Target, lipoprotein SmpA/OmlA domain-containing protein from Rhodospirillaceae (possibly one domain of it): MRMEQFKTLTPDDVVGLLGSPSAVTLRGMATIWEYRGKACTFYISFYPEIPGDKLRVLGVEIDGGIAETLCLNRLRESGRPHGR

Starting antibody Fv, VH and VL, each numbered sequentially along the chain shown: VH: QVQLVESGGGVAQPGRSLRLSCAASGFTFSVWDMHWVRQAPGKGLEWVAGIEPFSGDTYYTDSVKGRFTISRDNSRSTLYLDINSLRAEDTAVYYCARAVYTGGNLYFDLWGLGTLVTVSS VL: DIQVTQSPSSLSAFVGDRVTITCRASQGIGNNLNWYQQKPGRAPKLLISSASNLQRGVPSRFTASGSGTHFTLTISSLQPEDFATYYCQQLNFDGTVAFGGGTKVDIK

Structure prediction before any mutation:
């Protein structure tokens, strides 16, 4: 899983992949979701789409010392059964 | 609006095959875990199969392994269930459902209305 | 695989009663248990995720709690529209899914 795949997703889509965010911040027109992992934090910026004000992912950023793919896979698969 | 619409149910004889379809709209189908859940008349819910986004990994309940195939076509936003070697015990309403997967939990936040499969001789 | 057992299998109660439904898992599952409502002839509807998280649009008279192996769903004041069958559900370690047997709630 890569950050690029999050572009244009809705908040519901992101919840489907990662669950509820660790924190939500409003900054102007942006809604910023934060996913805190053990070795990384993933930030998602949503902006309203015109018309209708539907939120879409416009920005994504990872803060932490691990690879993007490893960060995202850990955030999604935390607690997923590994015996398969 | 966000919705799932099943089709392809009907009456079939034992040993025959059917394809169930589930058309998704109003959300980004390609990034969601998708599942089939069935309910025999007067009975409880029974999970049948699931398919992951990206990896395409599939999971089946034991009673359908080797007979059922779950698949998806992301370009058409459609989930499929190919049911082979139909048995009387496969008679049920088949629901399409999408799942949230997070932190070791999986739950179905959106369901279709279901399509009835009746297997009779 | 983890078995989930619901009790009771059915109950009858008056409008306004407090109703409690129990789900037990054969092994510890943390808070990874979900609750659904199904009205006759309808698709299931998610009520509660992750043991206690009330879904949007679900009336506040629905509450749930539990962890490990013992989980409850409570309706604090039963209403006529709560006539339904309720299911608990969890994810097995092998990626398969298990539903409880259901609890049918009838209004007297």

All structures here are computed, and every effect described is a structure prediction model's judgement of the interface, with no experimental confirmation.

## Mutant 1: VL Phe93→Asp

With VL Phe93→Asp in place, the target is predicted to be engaged about as well as by the baseline, which stays unchanged. Phe93 lies in CDR-L3 and only grazes target Pro81. Asp93 is just as marginal, touching Pro81 and His82 lightly, while VH Tyr59 loses its packing on target Arg84. The likely reason for the small effect is that the original side chain contributes little contact to lose.

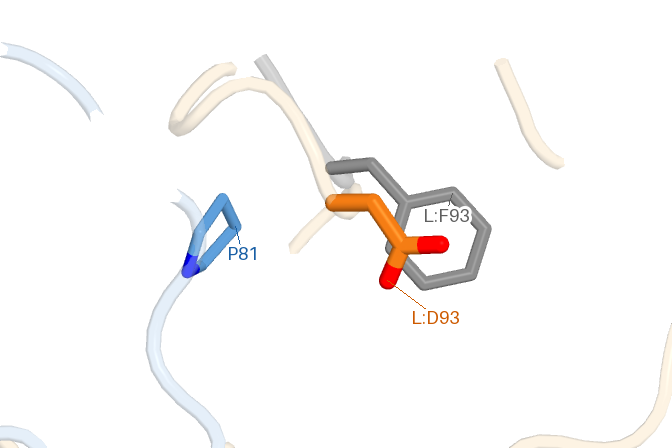
VL Phe93→Asp beside target Pro81, with the old side chain in gray, the new one in orange and the target residue in blue. These views use one predicted model apiece and draw its polar contacts as dashes; the text counts only contacts that most of the models share.

## Mutant 2: VH Thr28→Val + VH Arg98→Leu + VL Phe93→Gly

Predicted binding to the target, given these three edits together, drops sharply, and the baseline is kept. In the baseline, Thr28 of CDR-H1 packs on target Leu9 and hydrogen-bonds to target Asp13. Arg98 of CDR-H3 has no steady target contact, and VL Phe93 only brushes Pro81. The model finds no dependable placement for the mutant, so its new contacts cannot be read. Valine has no side-chain hydroxyl with which to bond Asp13, which may contribute, but the three edits cannot be separated here.

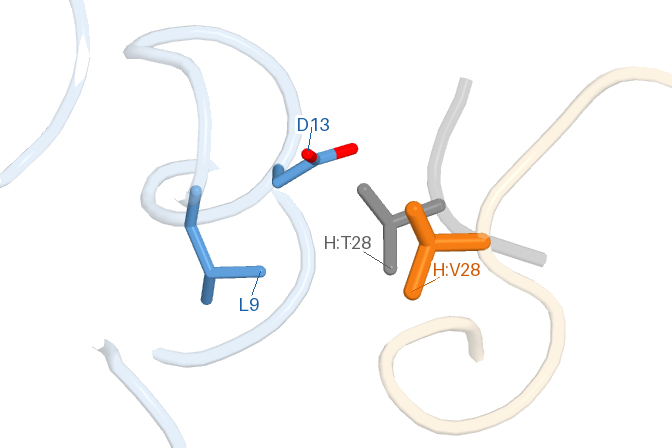
VH Thr28→Val near target Leu9 and Asp13.

## Mutant 3: VH Arg98→Gly

Modelling suggests that, upon VH Arg98→Gly, the binder loses much of its affinity for the target. The baseline stands. Arg98 sits in CDR-H3 without a steady target contact, so the interface itself does not explain the size of the loss, and the mutant has no reliable pose to compare. One inference is that Arg98 supports the loop from within the antibody: glycine removes both its charge and its bulk.

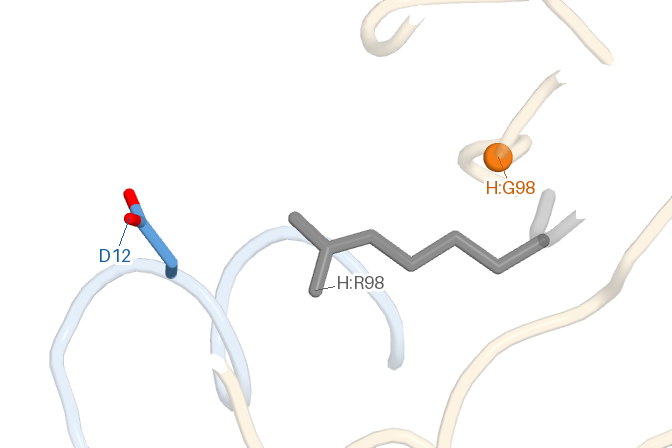
VH Arg98→Gly, with target Asp12 drawn for reference.

## Mutant 4: VL Phe93→Tyr

With VL Phe93→Tyr introduced, the predicted affinity of the binder for the target holds steady, and the baseline does not change. Tyrosine keeps the aromatic ring of phenylalanine and adds a hydroxyl. In CDR-L3 it packs on target Pro81, where Phe93 makes only slight contact. The firmer contact brings no clear predicted benefit, perhaps because this spot adds little to the interface as a whole.

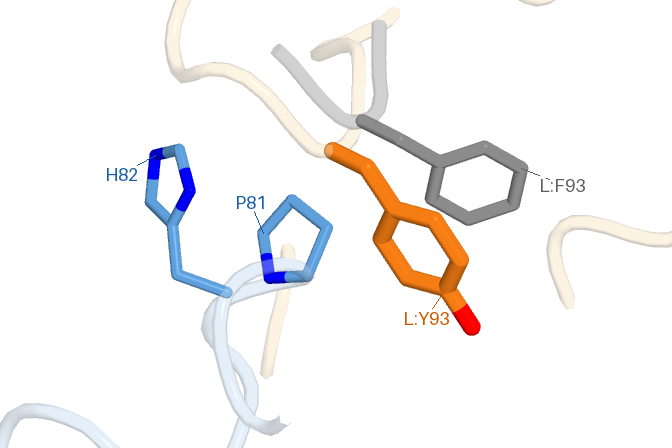
VL Phe93→Tyr beside target Pro81 and His82.

## Mutant 5: VH Thr58→Tyr

For the VH Thr58→Tyr mutant, predicted target affinity is similar to that of the baseline, which is retained. Thr58, in CDR-H2, has no steady contact with the target. The larger, aromatic Tyr58 reaches target Gly83 and Arg84, at the very end of the target chain, and packs on both. The added contact does not translate into a predicted gain; the contacts alone do not say why.

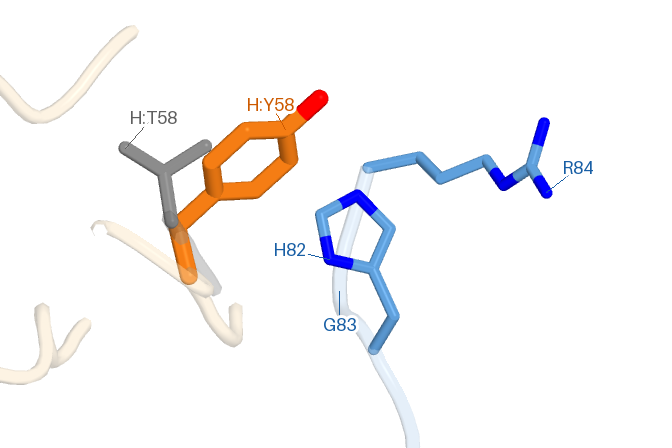
VH Thr58→Tyr near target His82, Gly83 and Arg84.

## Mutant 6: VL Phe93→Leu

If VL Phe93→Leu is tested, it should come out level with the baseline, according to the prediction. The baseline is again kept. Leucine is hydrophobic like phenylalanine but lacks the ring. From CDR-L3 it lightly touches target Pro81, His82 and Gly83, against Pro81 alone for Phe93. These are all weak contacts, which probably explains why exchanging one hydrophobic side chain for another matters so little.

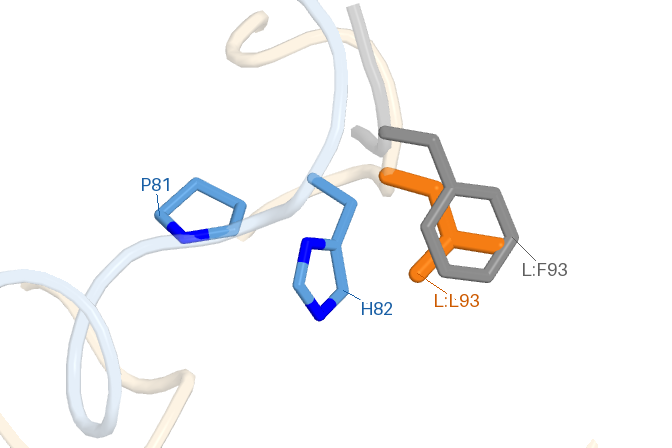
VL Phe93→Leu beside target Pro81 and His82.

## Mutant 7: VH Trp32→Glu

With VH Trp32→Glu in place, the target is predicted to be engaged far worse than by the baseline, which remains as it was. Trp32 is a central CDR-H1 residue: it packs on target Asp12, Asp13 and Gly16 and hydrogen-bonds to Asp13. No trustworthy pose emerges for the mutant. Glutamate gives up the broad aromatic surface and also brings a negative charge towards two target aspartates, a plausible source of repulsion.

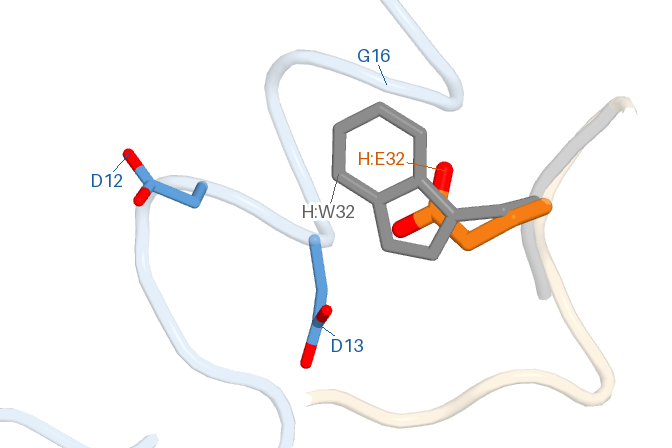
VH Trp32→Glu laid onto the earlier design's pose, with target Asp12, Asp13 and Gly16.

## Mutant 8: VH Arg98→Asn + VH Gly104→Gln + VL Phe93→Tyr

Predicted binding to the target, given this triple edit, drops, and the baseline is not replaced. Arg98 makes no steady target contact. Gly104, also in CDR-H3, lightly touches target Ser78, Gly79 and Arg80, and VL Phe93 touches Pro81. The mutant's pose is too uncertain to show what replaces these contacts. VL Phe93→Tyr is neutral on its own, so suspicion falls on the two CDR-H3 edits. Glutamine's bulk may be hard to fit where glycine lies close to the target, but neither edit is isolated.

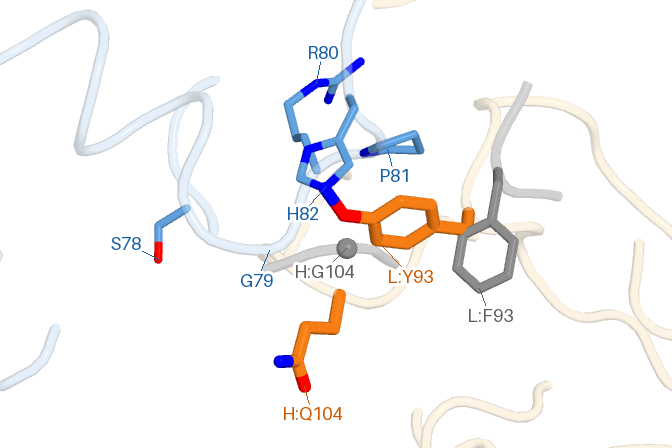
VL Phe93→Tyr and VH Gly104→Gln near target Ser78, Gly79, Arg80, Pro81 and His82.

## Mutant 9: VH Phe27→Tyr + VH Asp33→His + VH Ala99→Ser

Modelling suggests that, upon these three edits, the binder loses much of its affinity for the target. The baseline carries on. Asp33, in CDR-H1, forms salt bridges with target Arg76 and Arg80, whereas Phe27 and Ala99 only graze Asp13 and Gly16. The model does not place the mutant with confidence. Histidine lacks the negative charge that pairs with the two arginines, which probably hurts, although the other edits may share in the loss.

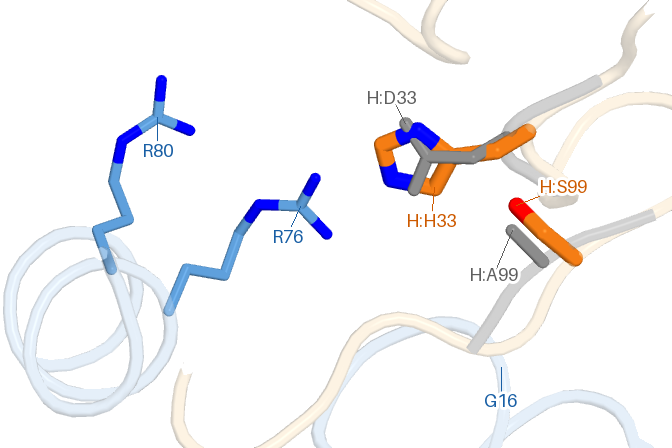
VH Asp33→His and VH Ala99→Ser near target Gly16, Arg76 and Arg80.

## Mutant 10: VH Thr102→Asp

With VH Thr102→Asp introduced, the predicted affinity of the binder for the target rises, and Asp102 is carried forward in the new baseline. Thr102 of CDR-H3 packs on target Gly19. Asp102 packs on Gly19 and Ser20, and its side chain hydrogen-bonds to both the backbone and the side chain of Ser20. These polar contacts probably outweigh what is lost elsewhere: VH Val31's packing on Leu17 and VH Tyr101's packing on Arg76.

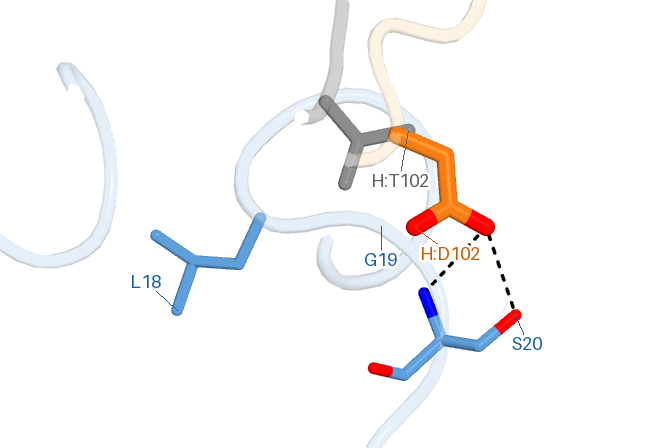
VH Thr102→Asp near target Leu18, Gly19 and Ser20.

## Mutant 11: VH Gly26→Asp + VH Tyr101→Lys + VL Phe93→Arg

For this triple mutant, predicted target affinity is higher than that of the baseline, and all three edits are carried forward. Tyr101's side chain packs on target Gly79, Arg80 and Pro81 and hydrogen-bonds to the backbone of Gly79 and Arg80. Lys101 instead packs on Arg76 and bonds to its backbone, while the backbone bonds of residue 101 to Gly16 and Gly19 persist. VH Val31 regains Leu17, but Asp102 loses its hydrogen bonds to Ser20. Neither Asp26 nor VL Arg93 has a steady target contact. The contacts do not clearly explain the gain, and no single edit can be credited.

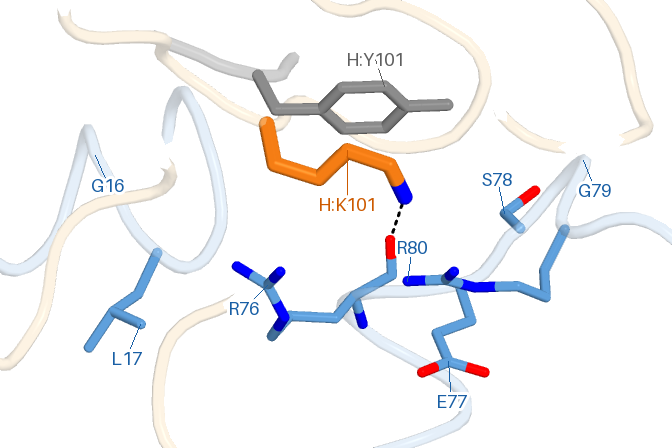
VH Tyr101→Lys near target Gly16, Leu17, Arg76, Glu77, Ser78, Gly79 and Arg80.

## Mutant 12: VH Asp102→Ser

If VH Asp102→Ser is tested, it should come out behind the baseline, according to the prediction, so Asp102 is kept. In this baseline, Asp102 packs on target Gly19. Ser102 makes only light contact with Leu18 and Gly19, although VL Arg93 now packs on Pro81. With Lys101 alongside, the smaller serine seems to fill this part of the interface less well.

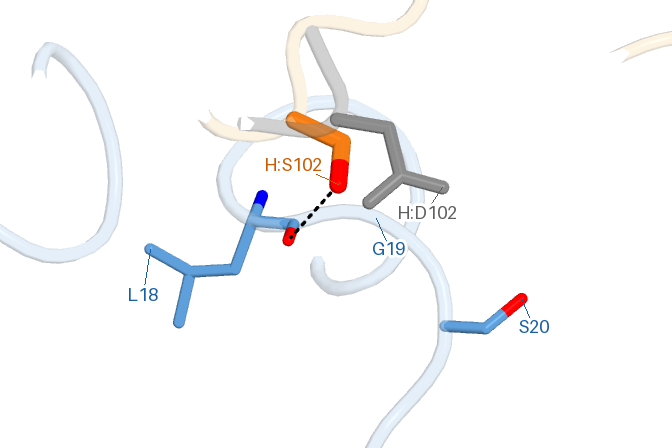
VH Asp102→Ser near target Leu18, Gly19 and Ser20.

## Mutant 13: VH Trp32→Tyr

With VH Trp32→Tyr in place, the target is predicted to be engaged far worse than by the baseline, and Trp32 stays. Its contacts are as before: packing on target Asp12, Asp13 and Gly16, and a hydrogen bond to Asp13. The model cannot settle the mutant's pose. Tyrosine is aromatic and can hydrogen-bond, but its ring is smaller, so the full breadth of tryptophan appears to matter.

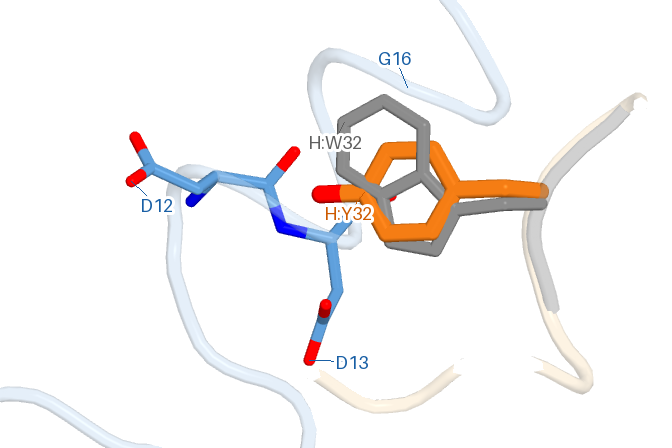
VH Trp32→Tyr laid onto the earlier design's pose, with target Asp12, Asp13 and Gly16.

## Mutant 14: VH Lys101→Tyr + VH Asp102→Ser + VL Leu91→Val

Predicted binding to the target, given these three edits, rises, and all three enter the new baseline. The binder shifts in its pose. Tyr101 packs on target Arg80 and Pro81, replacing Lys101's contacts with Gly16, Gly19 and Arg76. Ser102 packs on Gly19, its side chain hydrogen-bonds to the backbone of Ser20, and its backbone bonds with that of Gly79. VL Val91 packs on Pro81, where Leu91 had no steady contact.

Elsewhere, the backbone of VH Thr28 bonds to Asp13, Asp33 forms a salt bridge with Arg80, and Glu52 packs on Arg80 and moves away from the like-charged Glu77. Val31 loses Leu9 and Phe54 loses Gln5. Serine at 102 alone was predicted to be harmful beside Lys101, so its value probably depends on its neighbors; the edits' separate shares remain unknown.

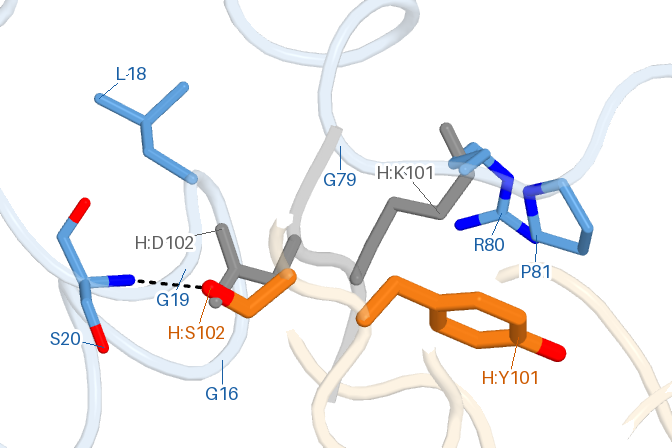
VH Lys101→Tyr and VH Asp102→Ser near target Gly16, Leu18, Gly19, Ser20, Gly79, Arg80 and Pro81.

## Mutant 15: VH Tyr101→Phe + VH Gly104→Ala + VL Arg93→Tyr

Modelling suggests that, upon this triple edit, the binder loses much of its affinity for the target, and the baseline is unchanged. Phe101 gives up Tyr101's packing on target Arg80 and Pro81, though its backbone bonds with that of Gly19. Ala104 keeps the backbone bond to Gly79, and VL Tyr93 packs on Pro81 and His82. VH Val31 and Phe54 gain Leu9 and Gln5, but Thr28 loses its backbone bond to Asp13, and Ser102 loses Gly19 and its bond to Ser20. The weakened CDR-H3 contacts offer a likely reason, without showing which edit is responsible.

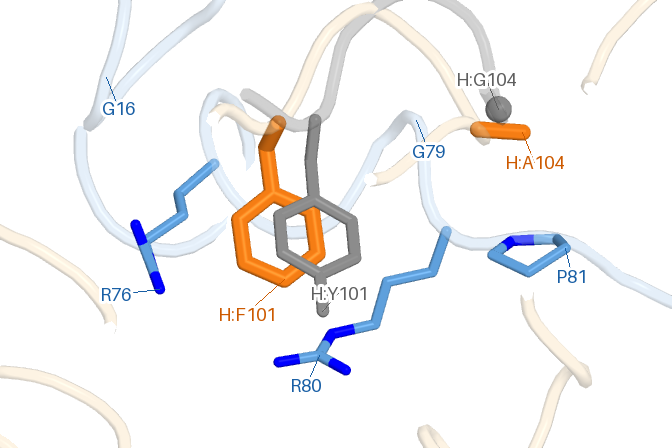
VH Tyr101→Phe and VH Gly104→Ala near target Gly16, Arg76, Gly79, Arg80 and Pro81.

## Mutant 16: VH Phe27→Arg + VH Trp32→Arg + VL Arg93→Ser

With these three edits introduced, the predicted affinity of the binder for the target falls steeply. The baseline is retained. Arg32 packs on target Asp13, forms a salt bridge with it and hydrogen-bonds to the backbone of Asp12, but Trp32's packing on Asp12 and Gly16 is gone. Arg27 has no steady contact, and VL Ser93 grazes Pro81 and His82 much as Arg93 does. VH Thr28 loses its backbone bond to Asp13, and Ser102 its packing on Gly19. Favorable charge at position 32 apparently does not make up for the lost aromatic surface, though the other edits may add to the fall.

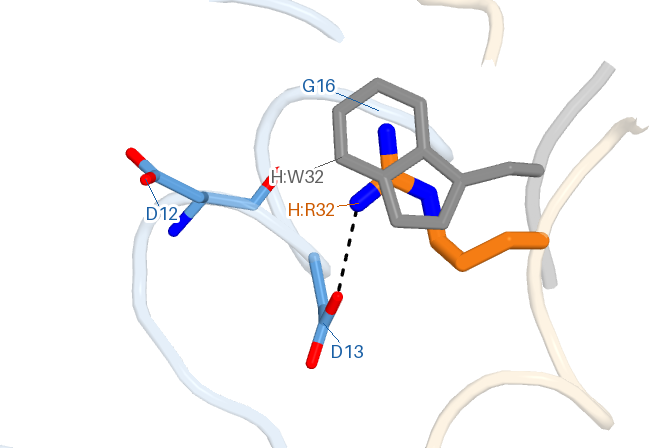
VH Trp32→Arg near target Asp12, Asp13 and Gly16.

## Mutant 17: VH Ser102→Val

For the VH Ser102→Val mutant, predicted target affinity is lower than that of the baseline, and Ser102 is kept. Val102 still packs on target Gly19, and its backbone still bonds with that of Gly79. What disappears is the side-chain hydrogen bond to the backbone of Ser20. Valine's side chain is nonpolar and cannot form such a bond, which is the likeliest reason for the drop.

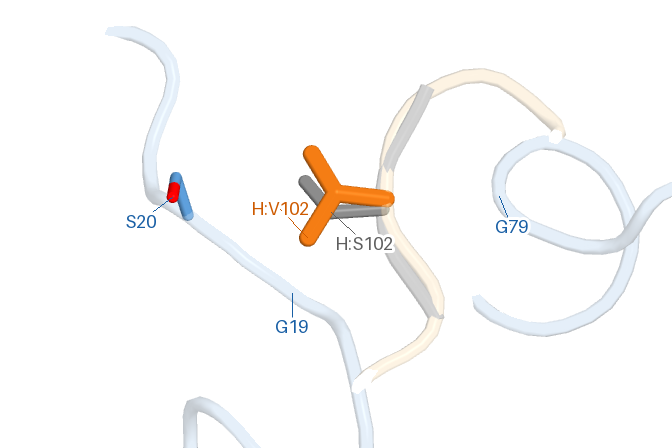
VH Ser102→Val near target Gly19, Ser20 and Gly79.

## Best design

The best design is mutant 14, predicted to bind far better than the starting antibody. Relative to that start, it carries VH Gly26→Asp + VH Thr102→Ser + VL Leu91→Val + VL Phe93→Arg; VH position 101 is tyrosine again.

Final VH and VL: VH: QVQLVESGGGVAQPGRSLRLSCAASDFTFSVWDMHWVRQAPGKGLEWVAGIEPFSGDTYYTDSVKGRFTISRDNSRSTLYLDINSLRAEDTAVYYCARAVYSGGNLYFDLWGLGTLVTVSS VL: DIQVTQSPSSLSAFVGDRVTITCRASQGIGNNLNWYQQKPGRAPKLLISSASNLQRGVPSRFTASGSGTHFTLTISSLQPEDFATYYCQQVNRDGTVAFGGGTKVDIK

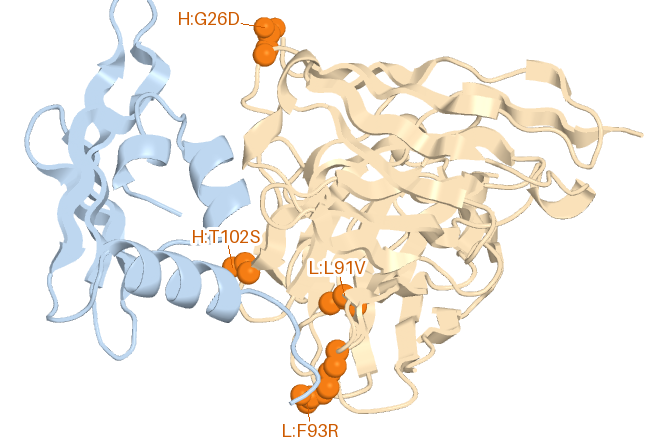
The whole final complex, with the target in pale blue, the binder in pale orange and the side chains that differ from the start as orange spheres.

## What this target wants from a binder

The predictions favor a VH-dominated interface anchored by Trp32. Against target Asp12, Asp13 and Gly16, they favor a broad aromatic side chain: glutamate and tyrosine each fail alone, and arginine fails in combination despite its salt bridge. Beside it, a polar residue at Thr28 suits Asp13, and an acidic one at Asp33 suits Arg76 and Arg80, though replacements at both were tried only alongside other edits. Glu52 also pairs with Arg80 but was never varied.

In CDR-H3, position 102 favors a small polar side chain able to bond with Ser20. Aspartate improves on threonine, and valine falls behind serine, but the choice between aspartate and serine depends on the surroundings. Tyrosine at 101 belongs to the best design and packs on Arg80 and Pro81; lysine also appeared in an improved combination, so the preference is not absolute. Arg98 is best left alone: glycine there is predicted to be very damaging, even without a direct target contact to explain it. Gly104 is best kept small, a tentative lesson because its changes always came with others.

VL plays a lighter part, around Pro81. Position 93 tolerates aspartate, tyrosine and leucine in the starting design, so it offers freedom more than leverage. Valine at 91 adds packing, but its own effect is unproven. Above all, the predictions advise against giving up Trp32's aromatic breadth, the negative charge facing Arg76 and Arg80, or the polar contact with Ser20 merely to add contacts at the edge.